User: The target is a DUF4252 domain-containing protein from Bacteroidales, and the binder is a minibinder of 93 residues.
Target sequence: MKRRIFLSCLLLTIALPLLAQKGMAIDQLFDGRYKDRQGATEVLVKGRKLQPYGLTLFRSLTLRPSKAEMLHIEQLVLTDARRASDKDTDTQNGRLFYGFYGFPPANGHYRYLFYRNNGAPTGRLSEVTVVYMEGTATAEQLKRMFSK
Starting binder sequence: ELTEEEKELEELLEEVKEEVGDFIVEVLSEEKNGKIQTRTFTFQEGKLWIKITVKKDGNFLDVDIDSNNPEMIFAALKGILEAQSEYIRKLSQ

Predicted structure:
């Protein structure tokens, strides 16, 4: 009796942290810190006109990182990845080579994260790309942007 | 002679052309306000169209896209990603 009541209360308590979840760890990459950083390029696409076509937000950062930056960005991506409902990843030489992550929808909007580290296959520093997307488009529709 | 910002916008246009297709392309406007460059251009094939406005501020691109075709929107986003990669590749040479 008492253990069943305690477990029910515990399950309700555990659910509250999921409801309080607010942002992405990778959000800090898009706070303006790379605007004037040599060897980086950042894009924001946002507008009401994208909504009929399944996107509400598209943010992209591409850079040639220092080792510290590469490790930090990978850690931010892996932190967000813990909450992903869908994952499509490849790891090489102990580094994340690419990852496409889908997150549970909120208010009819899906959230997606893409990561690529071109340095992973060789073990050398190279181009890193992070893309964050929101909208009603499916993962299948969006993955076409990252293929040749 | 083109400034560095103008060269980067021309390279963006070329990468987007490769993804969207061999359409009629028209640069509708160009504007400079200090170091900020704004360029609006279109791609059109028959009744299908996409209009892209790019405001460049250093290494940050603020992009507005308007279109009647979702496949052209996704193609343009892919072209923008390729332009970012090409920019990084050229700086490393």
């Amino acid at each position: 009796m008492k253990r069943r009541i305690f477990l029910s209360c515990l399950l309700l308590t555990i659910a509250l942290p999921l409801l309080a979840q607010k942002g992405m760890a990778i959000d800090q990459l898009f706070d303006g810190r790379y605007k004037d950083r040599q060897g980086a390029t950042e894009v924001l696409v946002k507008g009401r006109k994208l909504q009929p076509y399944g996107l509400t937000l598209f943010r992209s950062l591409t850079l040639r990182p220092s080792k510290a930056e590469m490790l930090h960005i990978e850690q931010l991506v892996l932190t967000d990845a813990r909450r992903a409902s869908d994952k499509d990843t490849d790891t090489q030489n102990g580094r994340l080579f690419y990852g496409f992550y889908g997150f549970p929808p909120a208010n009819g909007h899906y959230r997606y994260l893409f990561y690529r580290n071109n340095g992973a296959p060789t073990g050398r520093l190279s181009e890193v790309t992070v893309v964050y997307m929101e909208g009603t488009a499916t993962a299948e529709q969006l993955k076409r942007m990252f293929s040749k | 002679e083109l400034t560095e910002e103008e060269k980067e916008l021309e390279e963006l246009l070329e990468e987007v052309k490769e993804e969207v297709g061999d359409f009629i392309v028209e640069v509708l406007s160009e504007e400079k306000n200090g170091k900020i460059q704004t360029r609006t251009f279109t791609f059109q094939e028959g009744k299908l169209w996409i209009k892209i406005t790019v405001k460049k501020d250093g290494n940050f691109l603020d992009v507005d896209i308007d279109s009647n075709n979702p496949e052209m929107i996704f193609a343009a986003l892919k072209g923008i990603l390729e332009a970012q990669s090409e920019y990084i590749r050229k700086l490393s040479q």
How does this starting design sit on the target?

Reply: It uses one strand and one long helix. Binder strand residues L61 and V63 pair backbone to backbone with the target strand at E42 and L44, while N59, in the loop just before, bonds to the backbone of the target's R37 and A40. The binder's second helix lays F74, L77 and L81 over a greasy patch that includes the target's V45, F58, L142, M145 and F146. Further along, I88 sits among the target's G39, A40, T41, T62 and L63. At the edges, D57 and D66 form salt bridges with the target's K35 and K49. All of this, poses and binding outcomes alike, is computed by a structure prediction model; no laboratory test stands behind it.

User: Take the mutant D62E+S92A. D62 is on the binder strand, only grazing the target's L44, and S92 is near the helix end, just reaching the target's R64. Does it bind less or more avidly than the baseline?

Reply: About equally avidly, by prediction, so the baseline stays. E62 still only grazes the target's L44, and A92 now rests against the target's R64. Both edits are small and at the rim, which probably explains the flat result.

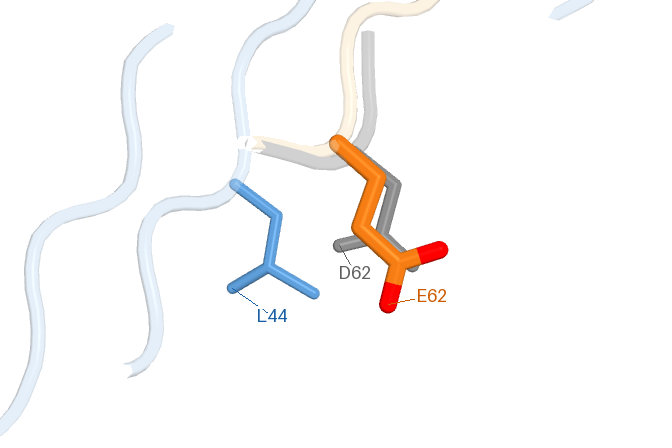
D62E beside the target's L44, with the old side chain in gray, the new one in orange and the target's residues in blue. Dashes in these pictures mark polar contacts in a single prediction; only those that persist from model to model count as bonds in the text.

User: Now K78S+Q84E, both on the second helix. K78 lies against the target's M145 and its side chain bonds to the backbone of S147. Q84 packs on the target's T41 and V43 and bonds to the backbone of T41 and S60, and to the S60 side chain. After these edits, how well does the binder bind?

Reply: Probably much less well than before, so the baseline stays. S78 is too short to keep more than a trace of contact with the target's M145, and the S147 bond goes. E84 keeps its bond to the target's S60 side chain and adds one to T62, but loses both backbone bonds. The likely cause is this lost contact, though the two edits can't be separated.

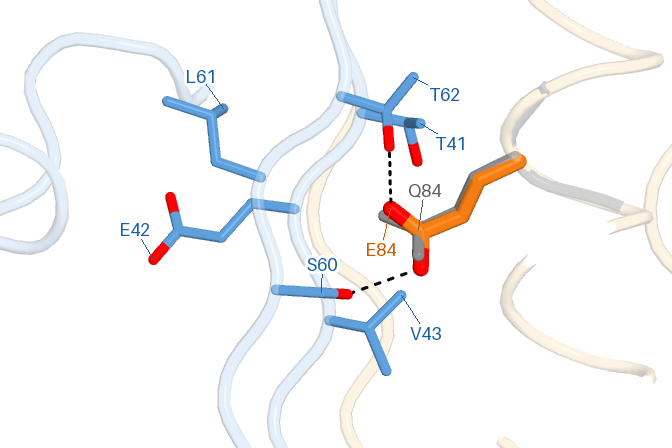
Q84E, with the target's T41, E42, V43, S60, L61 and T62.

User: What is the impact of D62E+D64A on binding strength? Both are strand positions; D62 grazes the target's L44 and D64 grazes K46.

Reply: Predicted binding strength is essentially unaffected, and the baseline stays. E62 now forms a salt bridge with the target's K46, while A64 still only grazes that lysine. Q84 drops its bond to the backbone of the target's S60. One exposed charge pair gained for an acid removed nearby may simply balance out.

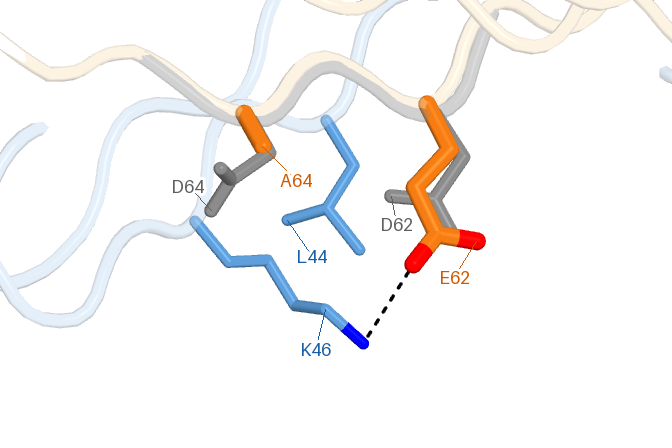
D62E and D64A, with the target's L44 and K46.

User: Would E71K+F74E be a gain or a loss? E71 has no steady target contact, but F74 packs on the target's L55 and L142.

Reply: Neither one, according to the model, and the baseline stays. K71 still touches nothing steadily. E74 gives up the greasy contacts but bonds to the target's Y53 and forms a salt bridge with R144. That new charge pair plausibly offsets the lost packing. The backbone bond from S67 to the target's Y53 and the K78 bond to S147 also disappear, without a predicted penalty overall.

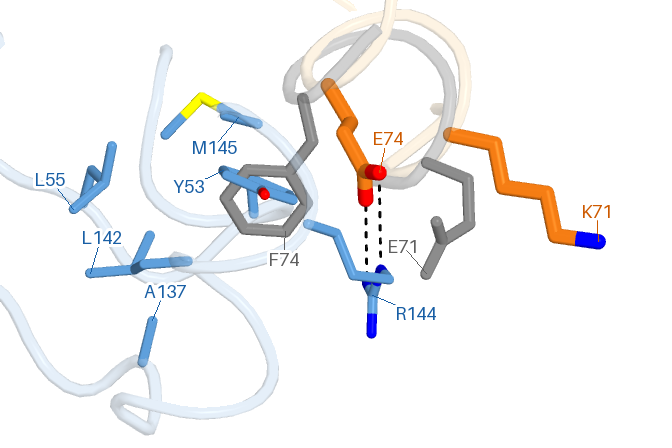
F74E and E71K, with the target's Y53, L55, A137, L142, R144 and M145.

User: Next, K78E+S85R. K78 has the contacts with the target's M145 and S147 described earlier, and S85 bonds to the target's E127. Does this mutant bind less or more avidly than the baseline?

Reply: Far less avidly, the model predicts, so the baseline is kept. E78 still packs on the target's M145 and gains a salt bridge with K148. R85 loses the bond to the target's E127 and ends up grazing K148, where like charges may repel. Because the edits come together, that is only a possible reason.

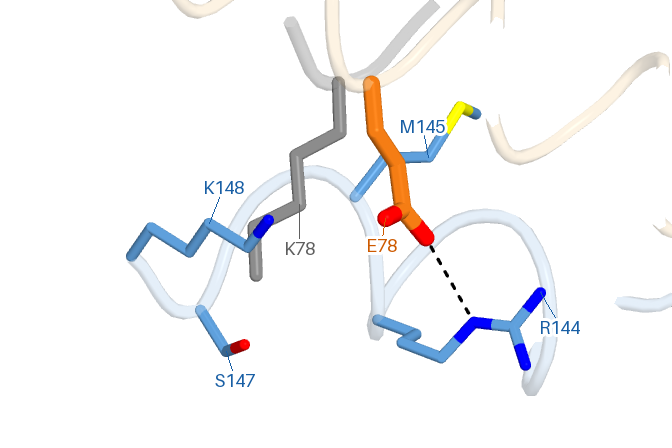
K78E, with the target's R144, M145, S147 and K148.

User: K7L+I24E is different: K7 is on the first helix, I24 on the first strand, and neither has a steady target contact. How well does the binder bind after these edits?

Reply: Probably better than before, and both edits are carried forward into a new baseline. Yet L7 and E24 don't touch the target steadily either, and the only listed change is that Q84 loses its bond to the backbone of the target's S60. The contacts therefore don't explain the gain, and neither edit can claim it.

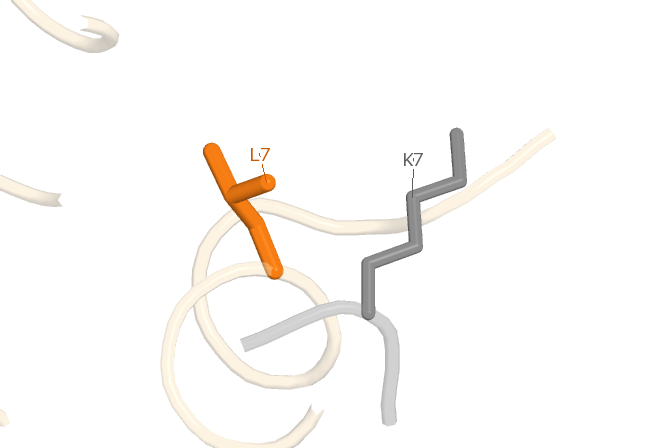
K7L on the binder's first helix, with no target residue close enough to be drawn.

User: On that new baseline, what does E8N+L61N do to binding strength? E8, on the first helix, bonds to the target's T41. L61 pairs through its backbone with the target's E42 and L44 and packs its side chain on V43.

Reply: Predicted binding strength decreases, so the baseline stays. N8 loses the contact with the target's T41. N61 keeps the strand pairing and the V43 contact, and its side chain even adds a bond to the backbone of E42. A polar side chain may suit the greasy V43 less well than leucine does, but the loss at position 8 could matter just as much.

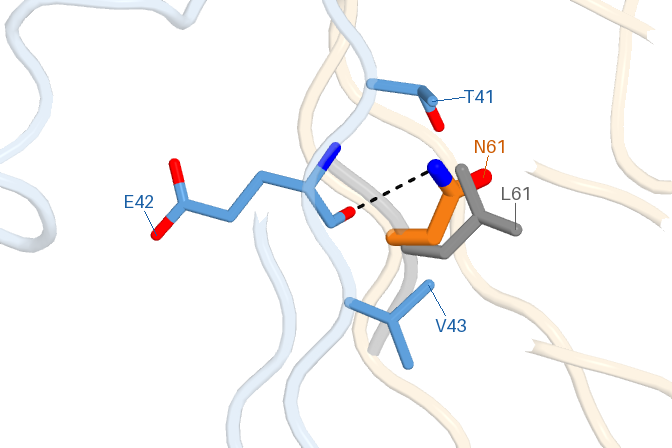
L61N, with the target's T41, E42 and V43.

User: Would L77H+Q84I be a gain or a loss? L77 packs on the target's V45, F58 and M145. Q84 now bonds to the T41 backbone and S60 side chain, and packs on T41, V43 and T62.

Reply: A large loss, by prediction, and the baseline stays. The model finds no reliable placement for this mutant, so new contacts can't be read. Histidine is more polar than leucine, a likely poor match for the greasy patch, while isoleucine can't make glutamine's side-chain hydrogen bonds. Which edit matters more is unknown.

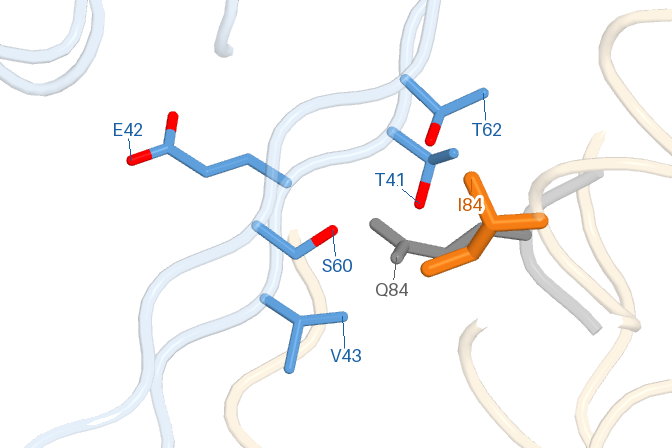
Q84I laid onto the earlier design's pose, with the target's T41, E42, V43, S60 and T62.

User: What about Y87E+I88Q, near the end of the second helix? Y87 packs on the target's T41, and I88 on G39, A40, T41, T62 and R64. Less or more avid than the baseline?

Reply: Far less avid, the model expects, so the baseline stays. E87 forms a salt bridge with the target's R64 and bonds to S126, and Q88 bonds to R116. In exchange, the packing of both old side chains is gone, and so are Q84's bonds to the target's T41 and S60. The new polar contacts apparently don't repay the buried greasy surface.

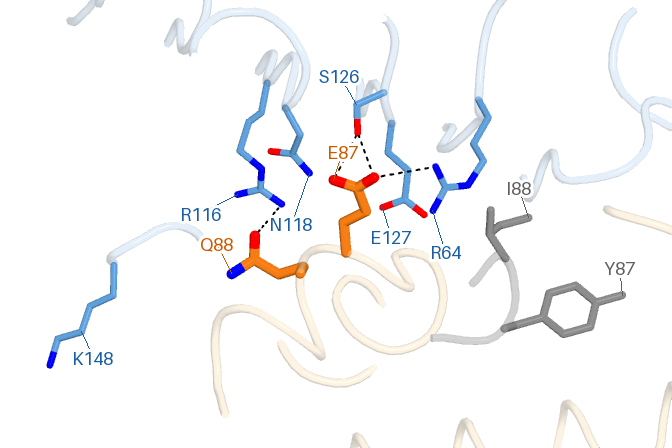
I88Q and Y87E, with the old binder laid onto the new pose and the target's R64, R116, N118, S126, E127 and K148.

User: F60Y+Q84K, then. F60 packs on the target's E42 and L44, and Q84 has the contacts just described. How well does this mutant bind?

Reply: Probably far less well than before; the baseline stays. Y60 keeps the same two contacts. K84 still packs on the target's T41, and its backbone bonds to T62, but the side-chain bonds to T41 and S60 vanish. Y87 and I88 also lose contacts nearby. Losing glutamine's hydrogen bonds is a plausible reason, though F60Y isn't tested alone.

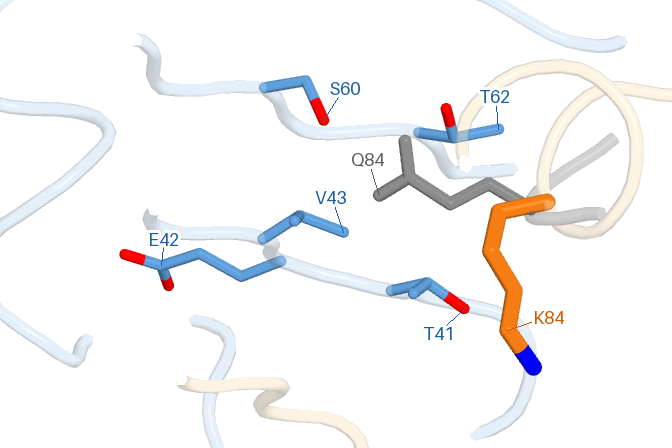
Q84K, with the target's T41, E42, V43, S60 and T62.

User: What is the impact of D66L+L81F on binding strength? D66, on the strand, forms a salt bridge with the target's K49, and L81, on the helix, packs on F58 and F146.

Reply: Predicted binding strength drops sharply, and the baseline stays. L66 still lies against the target's K49 but can't pair with its charge. F81 keeps F146, gives up F58, and reaches the target's T129 and V131 instead. The lost charge pair is one likely contributor; the bulkier ring at 81 may be another.

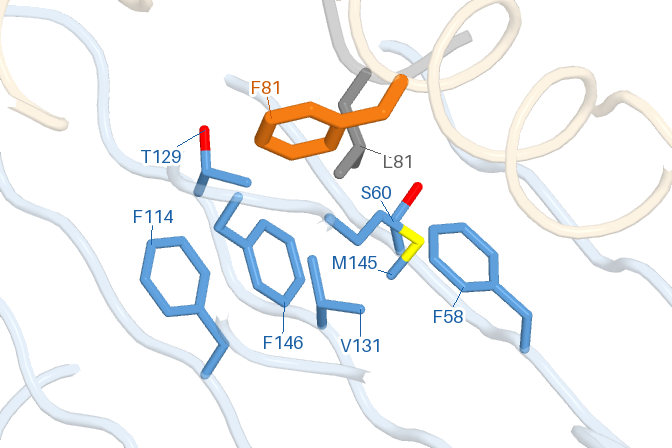
L81F, with the target's F58, S60, F114, T129, V131, M145 and F146.

User: Would I88V+S92L be a gain or a loss? I88 still packs on the target's G39, A40, T41, T62 and R64, and S92 rests on R64.

Reply: A large loss, as modelled, so the baseline stays. Neither V88 nor L92 keeps a steady target contact, and K78 and Q84 lose theirs too. Valine is smaller than isoleucine, so it may fill the site less well, but the disturbance is too broad to pin on one edit.

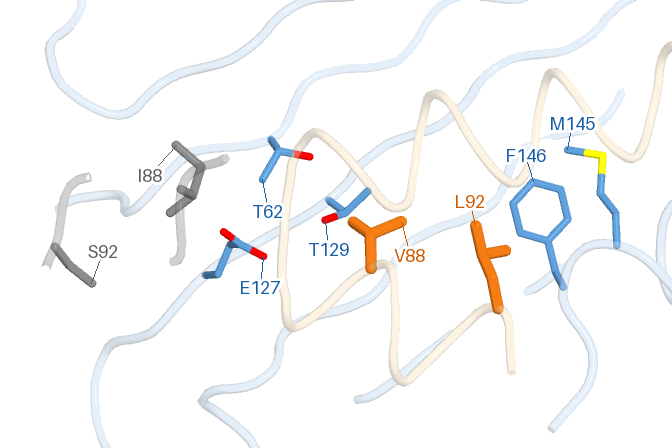
I88V and S92L, with the old binder laid onto the new pose and the target's T62, E127, T129, M145 and F146.

User: Consider N59T+D64P. N59's side chain bonds to the backbone of the target's Y34, K35 and R37, while its own backbone pairs with K35 and E42. D64 only grazes the target's K46 and K49. Less or more avid?

Reply: Much less avid, by prediction, and the baseline stays. The model gives no trustworthy placement, so the new contacts are unknown. Proline generally fits poorly inside a strand, which may be the trouble, but the change at N59 could contribute as well.

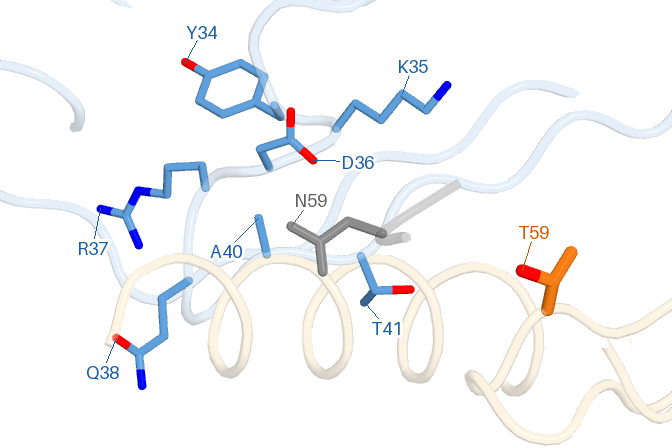
N59T laid onto the earlier design's pose, with the target's Y34, K35, D36, R37, Q38, A40 and T41.

User: And N59E+D66S, which alters that same asparagine and the aspartate paired with the target's K49? How well does the binder bind now?

Reply: Probably far less well than before, so the baseline stays. E59 keeps its backbone pairing with the target's K35 and E42, but its side chain no longer bonds to the backbone of Y34, K35 and R37. S66 merely grazes the target's K49. Lost hydrogen bonds and a lost charge pair both fit the result, and their shares can't be told apart.

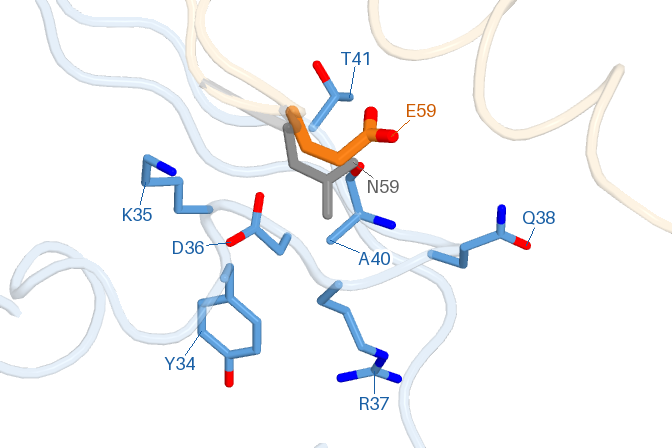
N59E, with the target's Y34, K35, D36, R37, Q38, A40 and T41.

User: What does L61Y+S67L do to binding strength? L61 has its backbone pairing and its V43 contact, and S67's backbone bonds to the target's Y53.

Reply: Predicted binding strength falls steeply, and the baseline stays. No dependable pose emerges, so the contacts can't explain much. Tyrosine is far larger than leucine and may not fit beside the target's V43, but S67L could be responsible instead.

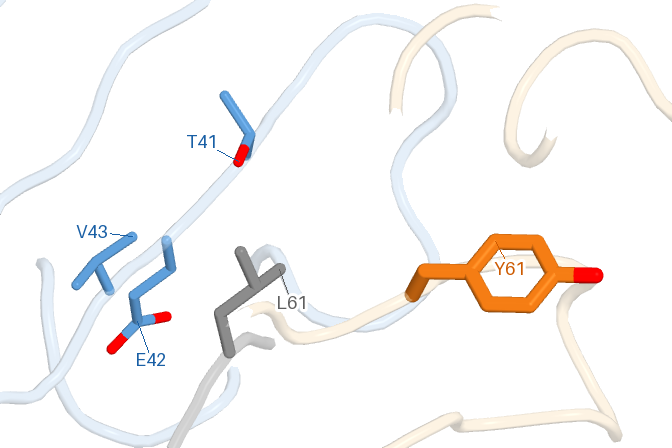
L61Y laid onto the earlier design's pose, with the target's T41, E42 and V43.

User: Would S67T+I88L be a gain or a loss? S67 has that backbone bond to the target's Y53, and I88 packs on G39, A40, T41, T62 and R64.

Reply: A gain, the model predicts, and both edits join the baseline. T67 keeps the backbone bond and also packs on the target's Y53. L88 keeps all of isoleucine's contacts and adds L63. Extra nonpolar contact at both positions is a reasonable explanation, though the edits aren't separated.

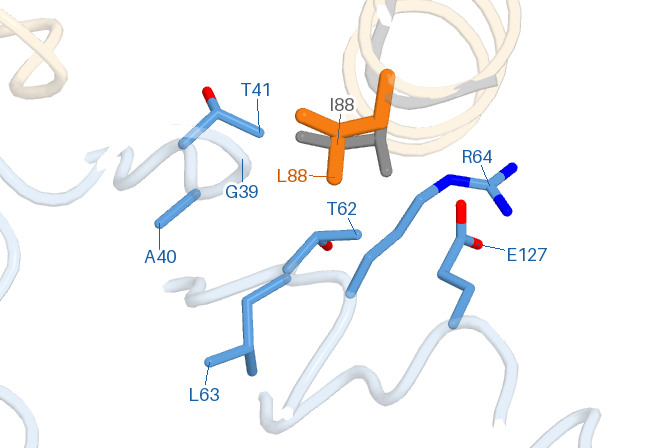
I88L, with the target's G39, A40, T41, T62, L63, R64 and E127.

User: Which design is the overall best, and how does it compare with the start?

Reply: It is the baseline as it now stands, the starting design plus K7L, I24E, S67T and I88L. Its predicted binding is far better than the start's, and the model is confident of its interface.
Final binder sequence: ELTEEELELEELLEEVKEEVGDFEVEVLSEEKNGKIQTRTFTFQEGKLWIKITVKKDGNFLDVDIDTNNPEMIFAALKGILEAQSEYLRKLSQ

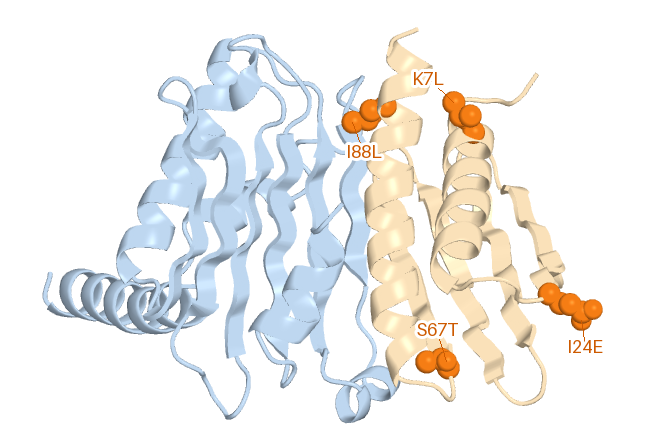
The whole final complex, with the target in pale blue, the binder in pale orange and the side chains that differ from the start as orange spheres.

User: So what does this target want from a binder?

Reply: The predictions favor a strand paired with the target's E42 and L44, backed by a helix that is greasy where it meets the target. On the strand, leucine at 61 does better than the mutants carrying asparagine or tyrosine. N59 looks worth keeping for its side-chain bonds to the target's loop backbone, and an acid at 66 for its pairing with K49. Threonine suits 67, in a mutant that also changes 88.

On the helix, L77 and L81 cover the target's greasy patch, and the mutants that alter them do badly. Position 88 favors a large, purely nonpolar side chain: leucine appears in a winning mutant, valine and glutamine in losing ones. Q84 seems to need both its packing and its hydrogen bonds, since the mutants with glutamate, isoleucine or lysine there all fall far behind. K78 is also best left alone, as both mutants that change it do much worse.

There is freedom too. Position 62 accepts glutamate, and 74 accepts either phenylalanine or a glutamate that can reach the target's R144. What to avoid is polar replacement of the helix's packing residues, proline at 64, and arginine at 85 near the target's K148. Nearly all these lessons come from paired edits, so each is a lean, not a proof, and the gain from K7L+I24E, away from the interface, remains unexplained.